Designing a minibinder for a Bacillota response regulator

The target is a two-component system response regulator from Bacillota, possibly just one domain of it.

Target sequence: MRTFKIAICEDDRDQNEHINYMIKKSCIFLSSEHQKFEISNTFYSYESIFQFINSSSKLPDIYFLDIQLSSKPDDKNGIELANLIRNKQKTAQIIFITTHDELALLTFEYQIEALDYIVKSNEEAKIQTKITQDLEKSAYKLEEFLEKKNNIFTYQIGNNFYRVNTDDIYYISTTPFPHRLKIIAKNEISEFTGDIKNIQDKIPGFIKVSQSYLVNMKNITSINLKKRLILFPTGEEIQFAFSAKRKIKEYLMAD

Starting binder: RRRRYLRDLLRMFRRFKQRYRDRRYRRDYRRRRDDEDLEEFLFKFIDELFREFGEDDVLRALR

All structures and binding effects here are a model's predictions, with no laboratory measurement behind them.

Trial 1. The binder's Phe43 and Phe50, both in helix 2, rest on the target's Lys25. Phe43 also touches its Phe29 and Gln128, and Phe50 its Tyr21, Lys24 and Ile28. What does F43I + F50V do? Result: Predicted binding is much weaker than at the start, and no reliable pose emerges. The smaller, branched side chains probably cannot cover the surface the rings did.

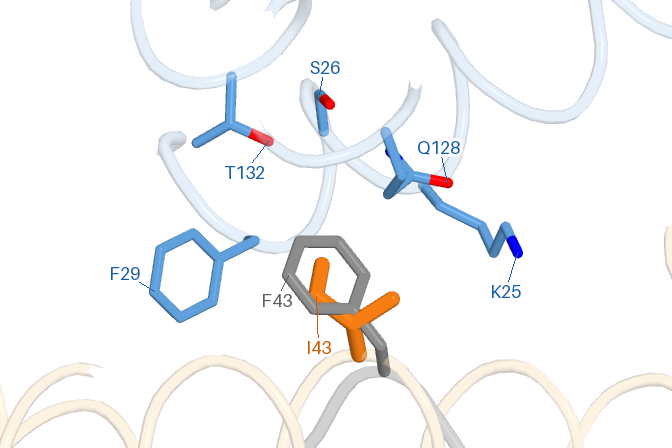
F43I near the target's Lys25, Phe29 and Gln128, with the old side chain gray, the new one orange and target residues blue. The close-ups each come from a single predicted structure, whose polar contacts are dashed; the text counts only contacts that most of the models share.

Trial 2. Binder Phe50 lies against target Tyr21, Lys24, Lys25 and Ile28, and Leu62 in helix 3 also touches that isoleucine. How does F50Y + L62W fare? Result: Predicted binding is far weaker, and the model cannot place the binder confidently. The added hydroxyl or the bulky indole may crowd the site.

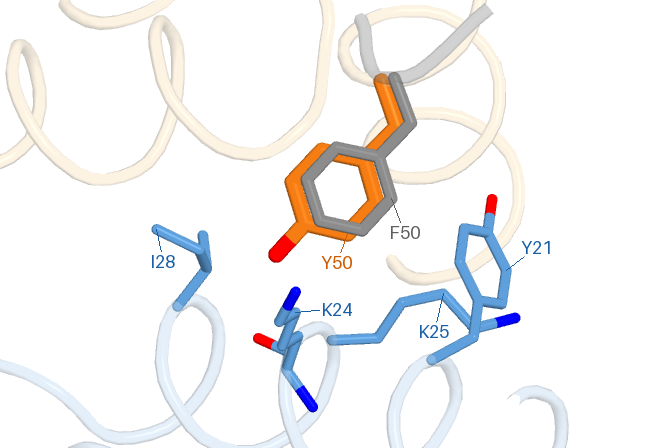
F50Y among the target's Tyr21, Lys24, Lys25 and Ile28.

Trial 3. In helix 1, binder Lys17 hydrogen-bonds to the backbone of target Ile28 and Ser31 and leans on Phe29. Binder Leu62 touches target Ile28. What follows from K17Q + L62F? Result: Predicted binding is stronger, making this the running best. Gln17 bonds to the backbone of target Ile28, Phe29 and Ser31, while Phe62 stays on Ile28 and adds a backbone hydrogen bond to target Lys36. An amide, both donor and acceptor, may suit this exposed backbone, though either swap could be responsible.

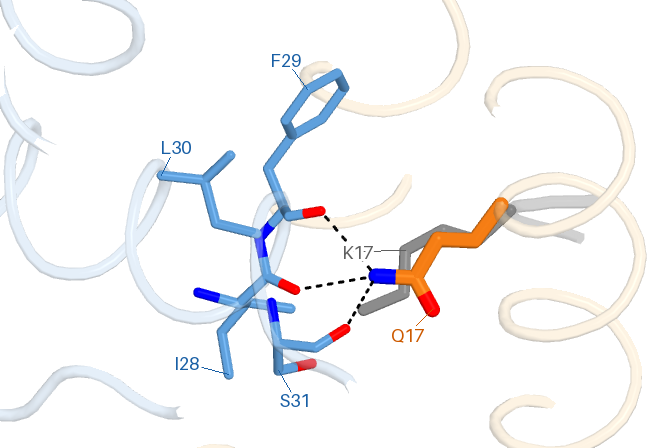
K17Q beside the target's Ile28, Phe29, Leu30 and Ser31.

Trial 4. Binder Phe43 covers target Lys25, Phe29 and Gln128, and Phe50 covers target Tyr21, Lys24, Lys25 and Ile28. What is the effect of F43Y + F50Q? Result: Predicted binding is much weaker than for the running best. Tyr43 preserves the packing and adds a hydrogen bond to target Thr132. Gln50 touches and bonds to only target Tyr21, so losing the broad nonpolar contact there is the likelier cause.

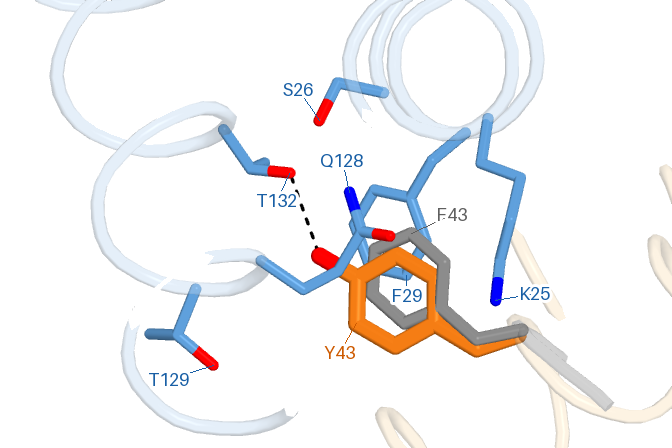
F43Y near the target's Lys25, Phe29, Gln128 and Thr132.

Trial 5. Binder Tyr20, in helix 1, rests on target Phe29. Asp47, in helix 2, hydrogen-bonds to target Tyr21 and lies against Lys25 in a salt bridge. What does Y20N + D47F do? Result: The model predicts far weaker binding. Asn20 only grazes target Phe29, and Phe47 hardly reaches target Tyr21. Giving up both ring packing and a charge pair probably explains the drop.

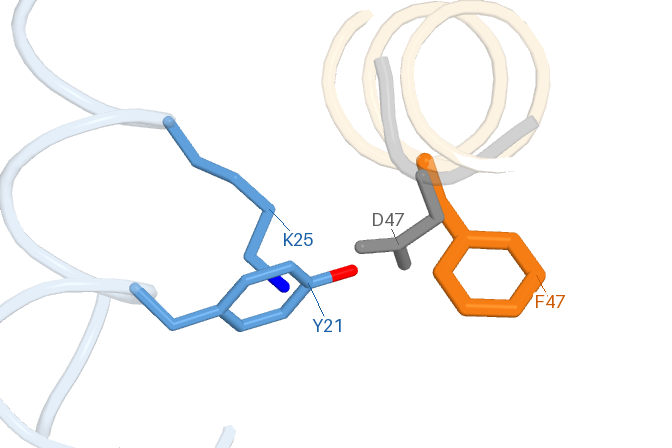
D47F beside the target's Tyr21 and Lys25.

Trial 6. In helix 2, binder Ile46 contacts target Lys25, Ile28 and Phe29, while Asp47 pairs with target Tyr21 and Lys25. How does I46V + D47Y compare? Result: Predicted binding is much weaker. The shorter Val46 loses target Phe29, and Tyr47 merely brushes target Tyr21. A ring seems a poor substitute for a carboxylate beside a lysine, though the valine may also cost something.

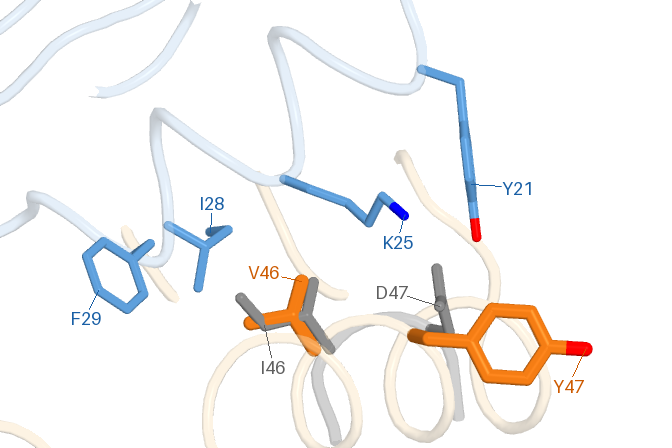
I46V + D47Y near the target's Tyr21, Lys25, Ile28 and Phe29.

Trial 7. Binder Phe43 sits on target Lys25, Phe29 and Gln128. Phe62 touches target Ile28 and makes a backbone hydrogen bond to Lys36. What comes of F43Y + F62R? Result: Stronger predicted binding makes this the running best. Tyr43 again adds a bond to target Thr132. Arg62 lies along target Ile28, Ser31 and Lys36, bonds to the Phe37 backbone and forms a salt bridge with Glu38, which binder Arg63 gives up. These polar links plausibly outweigh the like charge of target Lys36. Tyr43's presence here also points to Gln50 as the liability in trial 4.

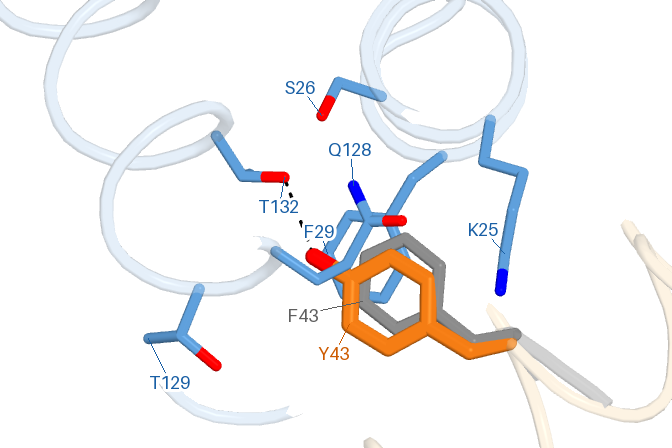
F43Y with the target's Lys25, Phe29, Gln128 and Thr132.

Trial 8. Binder Glu39, in helix 2, touches target Phe29 and hydrogen-bonds to Thr129. Glu55, in helix 3, touches target Tyr21 and forms a salt bridge with Lys24. What does E39D + E55S change? Result: Predicted binding is weaker. Asp39 loses the threonine, and Ser55 offers only a hydrogen bond to target Lys24. Binder Asp56 takes over the salt bridge, but helix 1 sheds contacts with target Phe29 and Ser31. The glutamates' longer reach may matter.

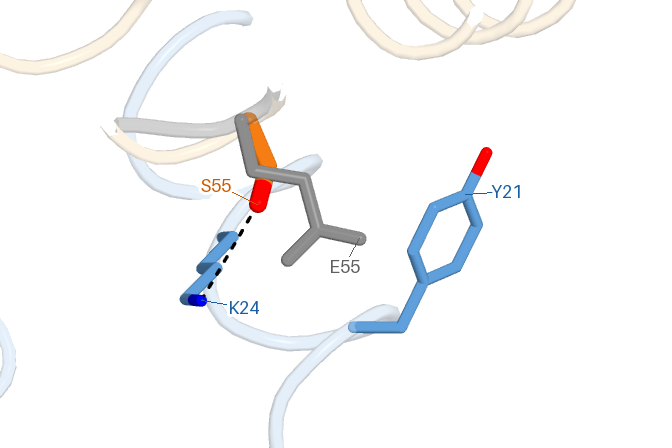
E55S beside the target's Tyr21 and Lys24.

Trial 9. Binder Asp47 engages target Tyr21 and Lys25, and Arg62 stretches from target Ile28 to Phe37 and Glu38. How does D47Q + R62F fare? Result: Binding is predicted to be far weaker. Gln47 still touches and hydrogen-bonds to target Lys25 but drops Tyr21, and Phe62 returns to its earlier contacts. Neither neutral residue can form a salt bridge, which likely accounts for the loss.

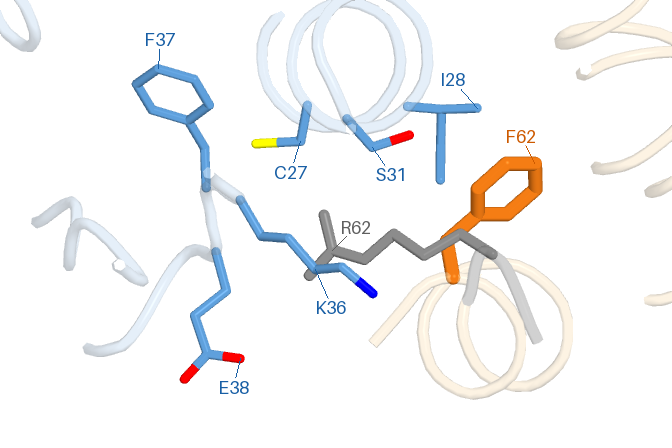
R62F near the target's Ile28, Ser31, Lys36, Phe37 and Glu38.

Trial 10. In helix 1, binder Met12 has no lasting contact with the target, and Arg21 hydrogen-bonds to the backbone of target Ser31. What does M12E + R21F do? Result: Predicted binding is stronger, and both swaps join the running best. Phe21 settles on target Phe29 and Leu30, while Glu12 stays off the interface. The new nonpolar packing is the likelier reason, although Glu12 could help indirectly by offsetting the helix's positive charge.

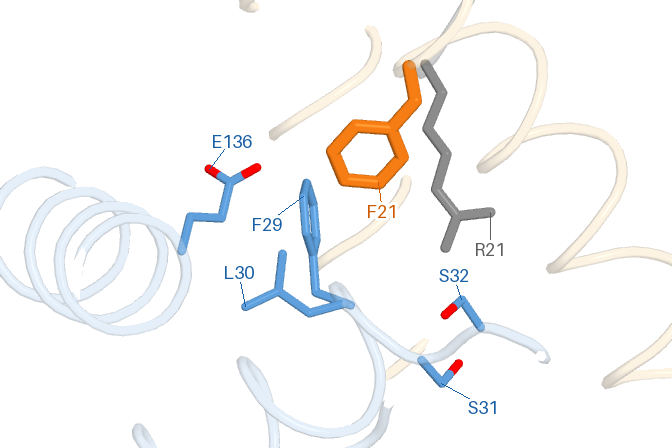
R21F beside the target's Phe29, Leu30 and Ser31.

Trial 11. Binder Phe13, in helix 1, rests on target Ile28, and Leu42, in helix 2, on target Phe29. What follows from F13K + L42Y? Result: Much weaker binding is predicted. Both contacts survive, and Lys13 even bonds to the target Ile28 backbone, though binder Gln17 loses its bond to target Ser31. The contacts do not readily explain so large a drop; a charge or extra bulk may disturb the nonpolar packing.

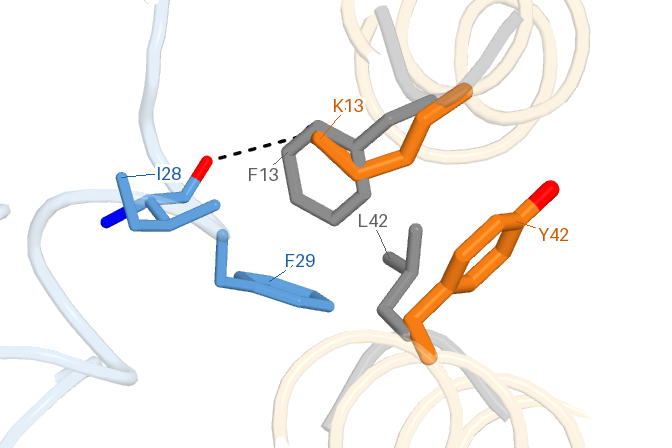
F13K + L42Y at the target's Ile28 and Phe29, with the old binder laid onto the new pose.

Trial 12. Binder Phe21 covers target Phe29 and Leu30, and Asp47 holds target Tyr21 and Lys25. What is the effect of F21V + D47Y? Result: Predicted binding is far weaker, with no trustworthy pose to inspect. Valine is probably too short to replace the ring, and tyrosine again removes the charge facing target Lys25.

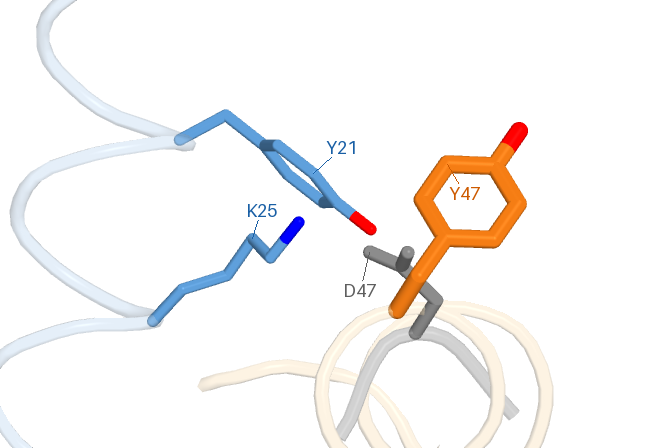
D47Y near the target's Tyr21 and Lys25, with the variant laid onto the earlier design's pose.

Trial 13. Binder Tyr20 lies on target Phe29, and Leu59, in helix 3, on target Lys24 and Ile28. How does Y20F + L59D compare? Result: Predicted binding is weaker. Phe20 retains its contact, whereas Asp59 leaves the lysine and scarcely meets target Ile28. A short, charged side chain on this nonpolar surface is the more probable cause.

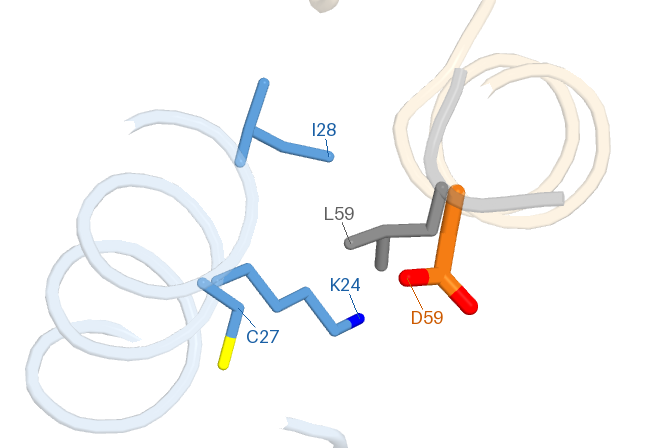
L59D near the target's Lys24, Cys27 and Ile28.

Trial 14. Binder Glu55 touches target Tyr21 and pairs with Lys24, while Leu59 rests on target Lys24 and Ile28. What does E55W + L59Q do? Result: The prediction is for weaker binding. Trp55 lies on target Lys24 and Ile28, and Gln59 instead hydrogen-bonds to target Glu38. These contacts apparently do not repay the lost salt bridge and leucine packing.

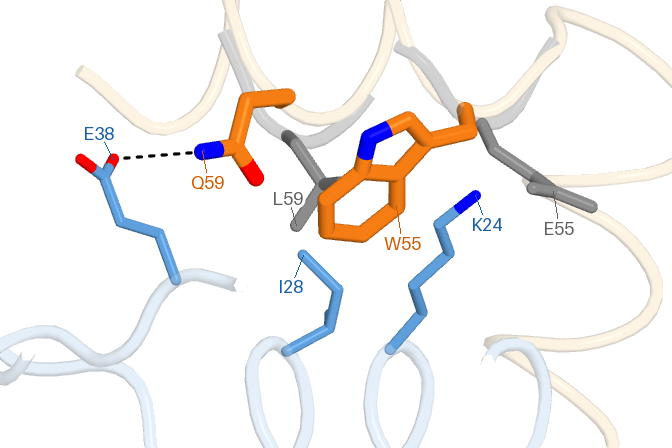
E55W + L59Q near the target's Lys24, Ile28 and Glu38, with the old binder laid onto the new pose.

Trial 15. Binder Tyr43 touches target Lys25, Phe29 and Gln128 and bonds to Thr132. Phe50 spans target Tyr21, Lys24, Lys25 and Ile28. What comes of Y43W + F50Q? Result: Predicted binding is much weaker. Trp43 touches the same residues without the hydrogen bond, and Gln50 retains only target Ile28. Binder Glu39 and Asp47 lose their bonds to target Thr129 and Tyr21, suggesting that helix 2 sits less snugly.

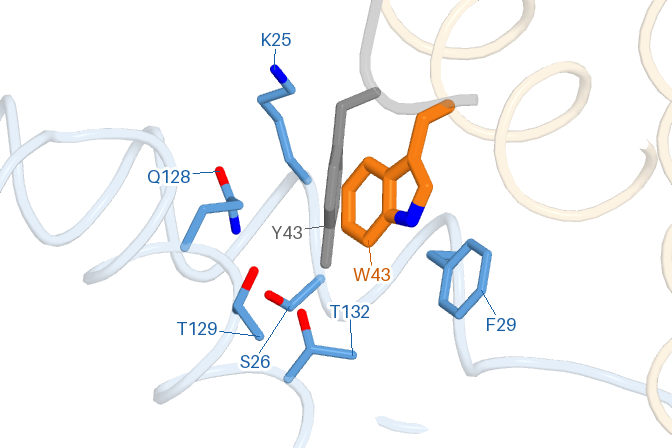
Y43W among the target's Lys25, Phe29, Gln128 and Thr132.

The overall best is the design from trial 10, which differs from the start by M12E + K17Q + R21F + F43Y + L62R. Its predicted binding is far stronger than the starting binder's, and its interface is modelled with confidence.

Final binder: RRRRYLRDLLREFRRFQQRYFDRRYRRDYRRRRDDEDLEEFLYKFIDELFREFGEDDVLRARR

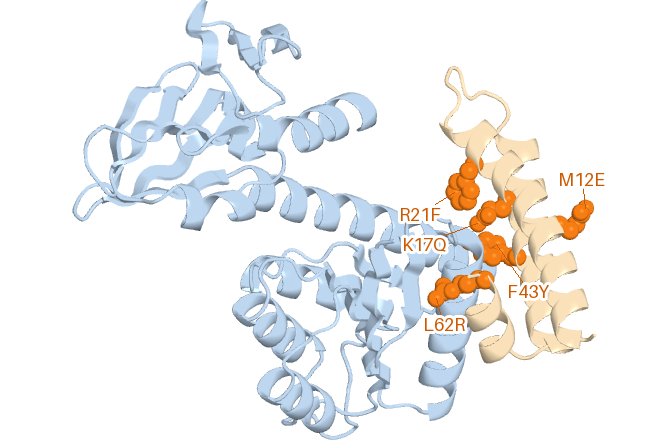
The final complex, with the target pale blue, the binder pale orange and side chains that differ from the start as orange spheres.

The predictions favor nonpolar cover for the target helix bearing Lys25, Ile28 and Phe29. On the binder, that means rings at 13, 20, 21, 43 and 50, with Leu42, Ile46 and Leu59 filling in. Around this core, they favor binder Asp47 facing target Lys25 and Tyr21, Glu55 facing Lys24, and Arg62 reaching Glu38. Binder Gln17 suits the target backbone near Ser31, while Glu39 and Tyr43 supply hydrogen bonds to target Thr129 and Thr132.

Swaps always came in pairs, so each single preference is an inference. The most consistent warnings are against replacing binder Phe50 or Asp47, since every design that did so has much weaker predicted binding. The predictions also discourage shortening the acidic side chains at 39 and 55, or putting small or polar residues where the binder covers the target's Ile28 and Phe29.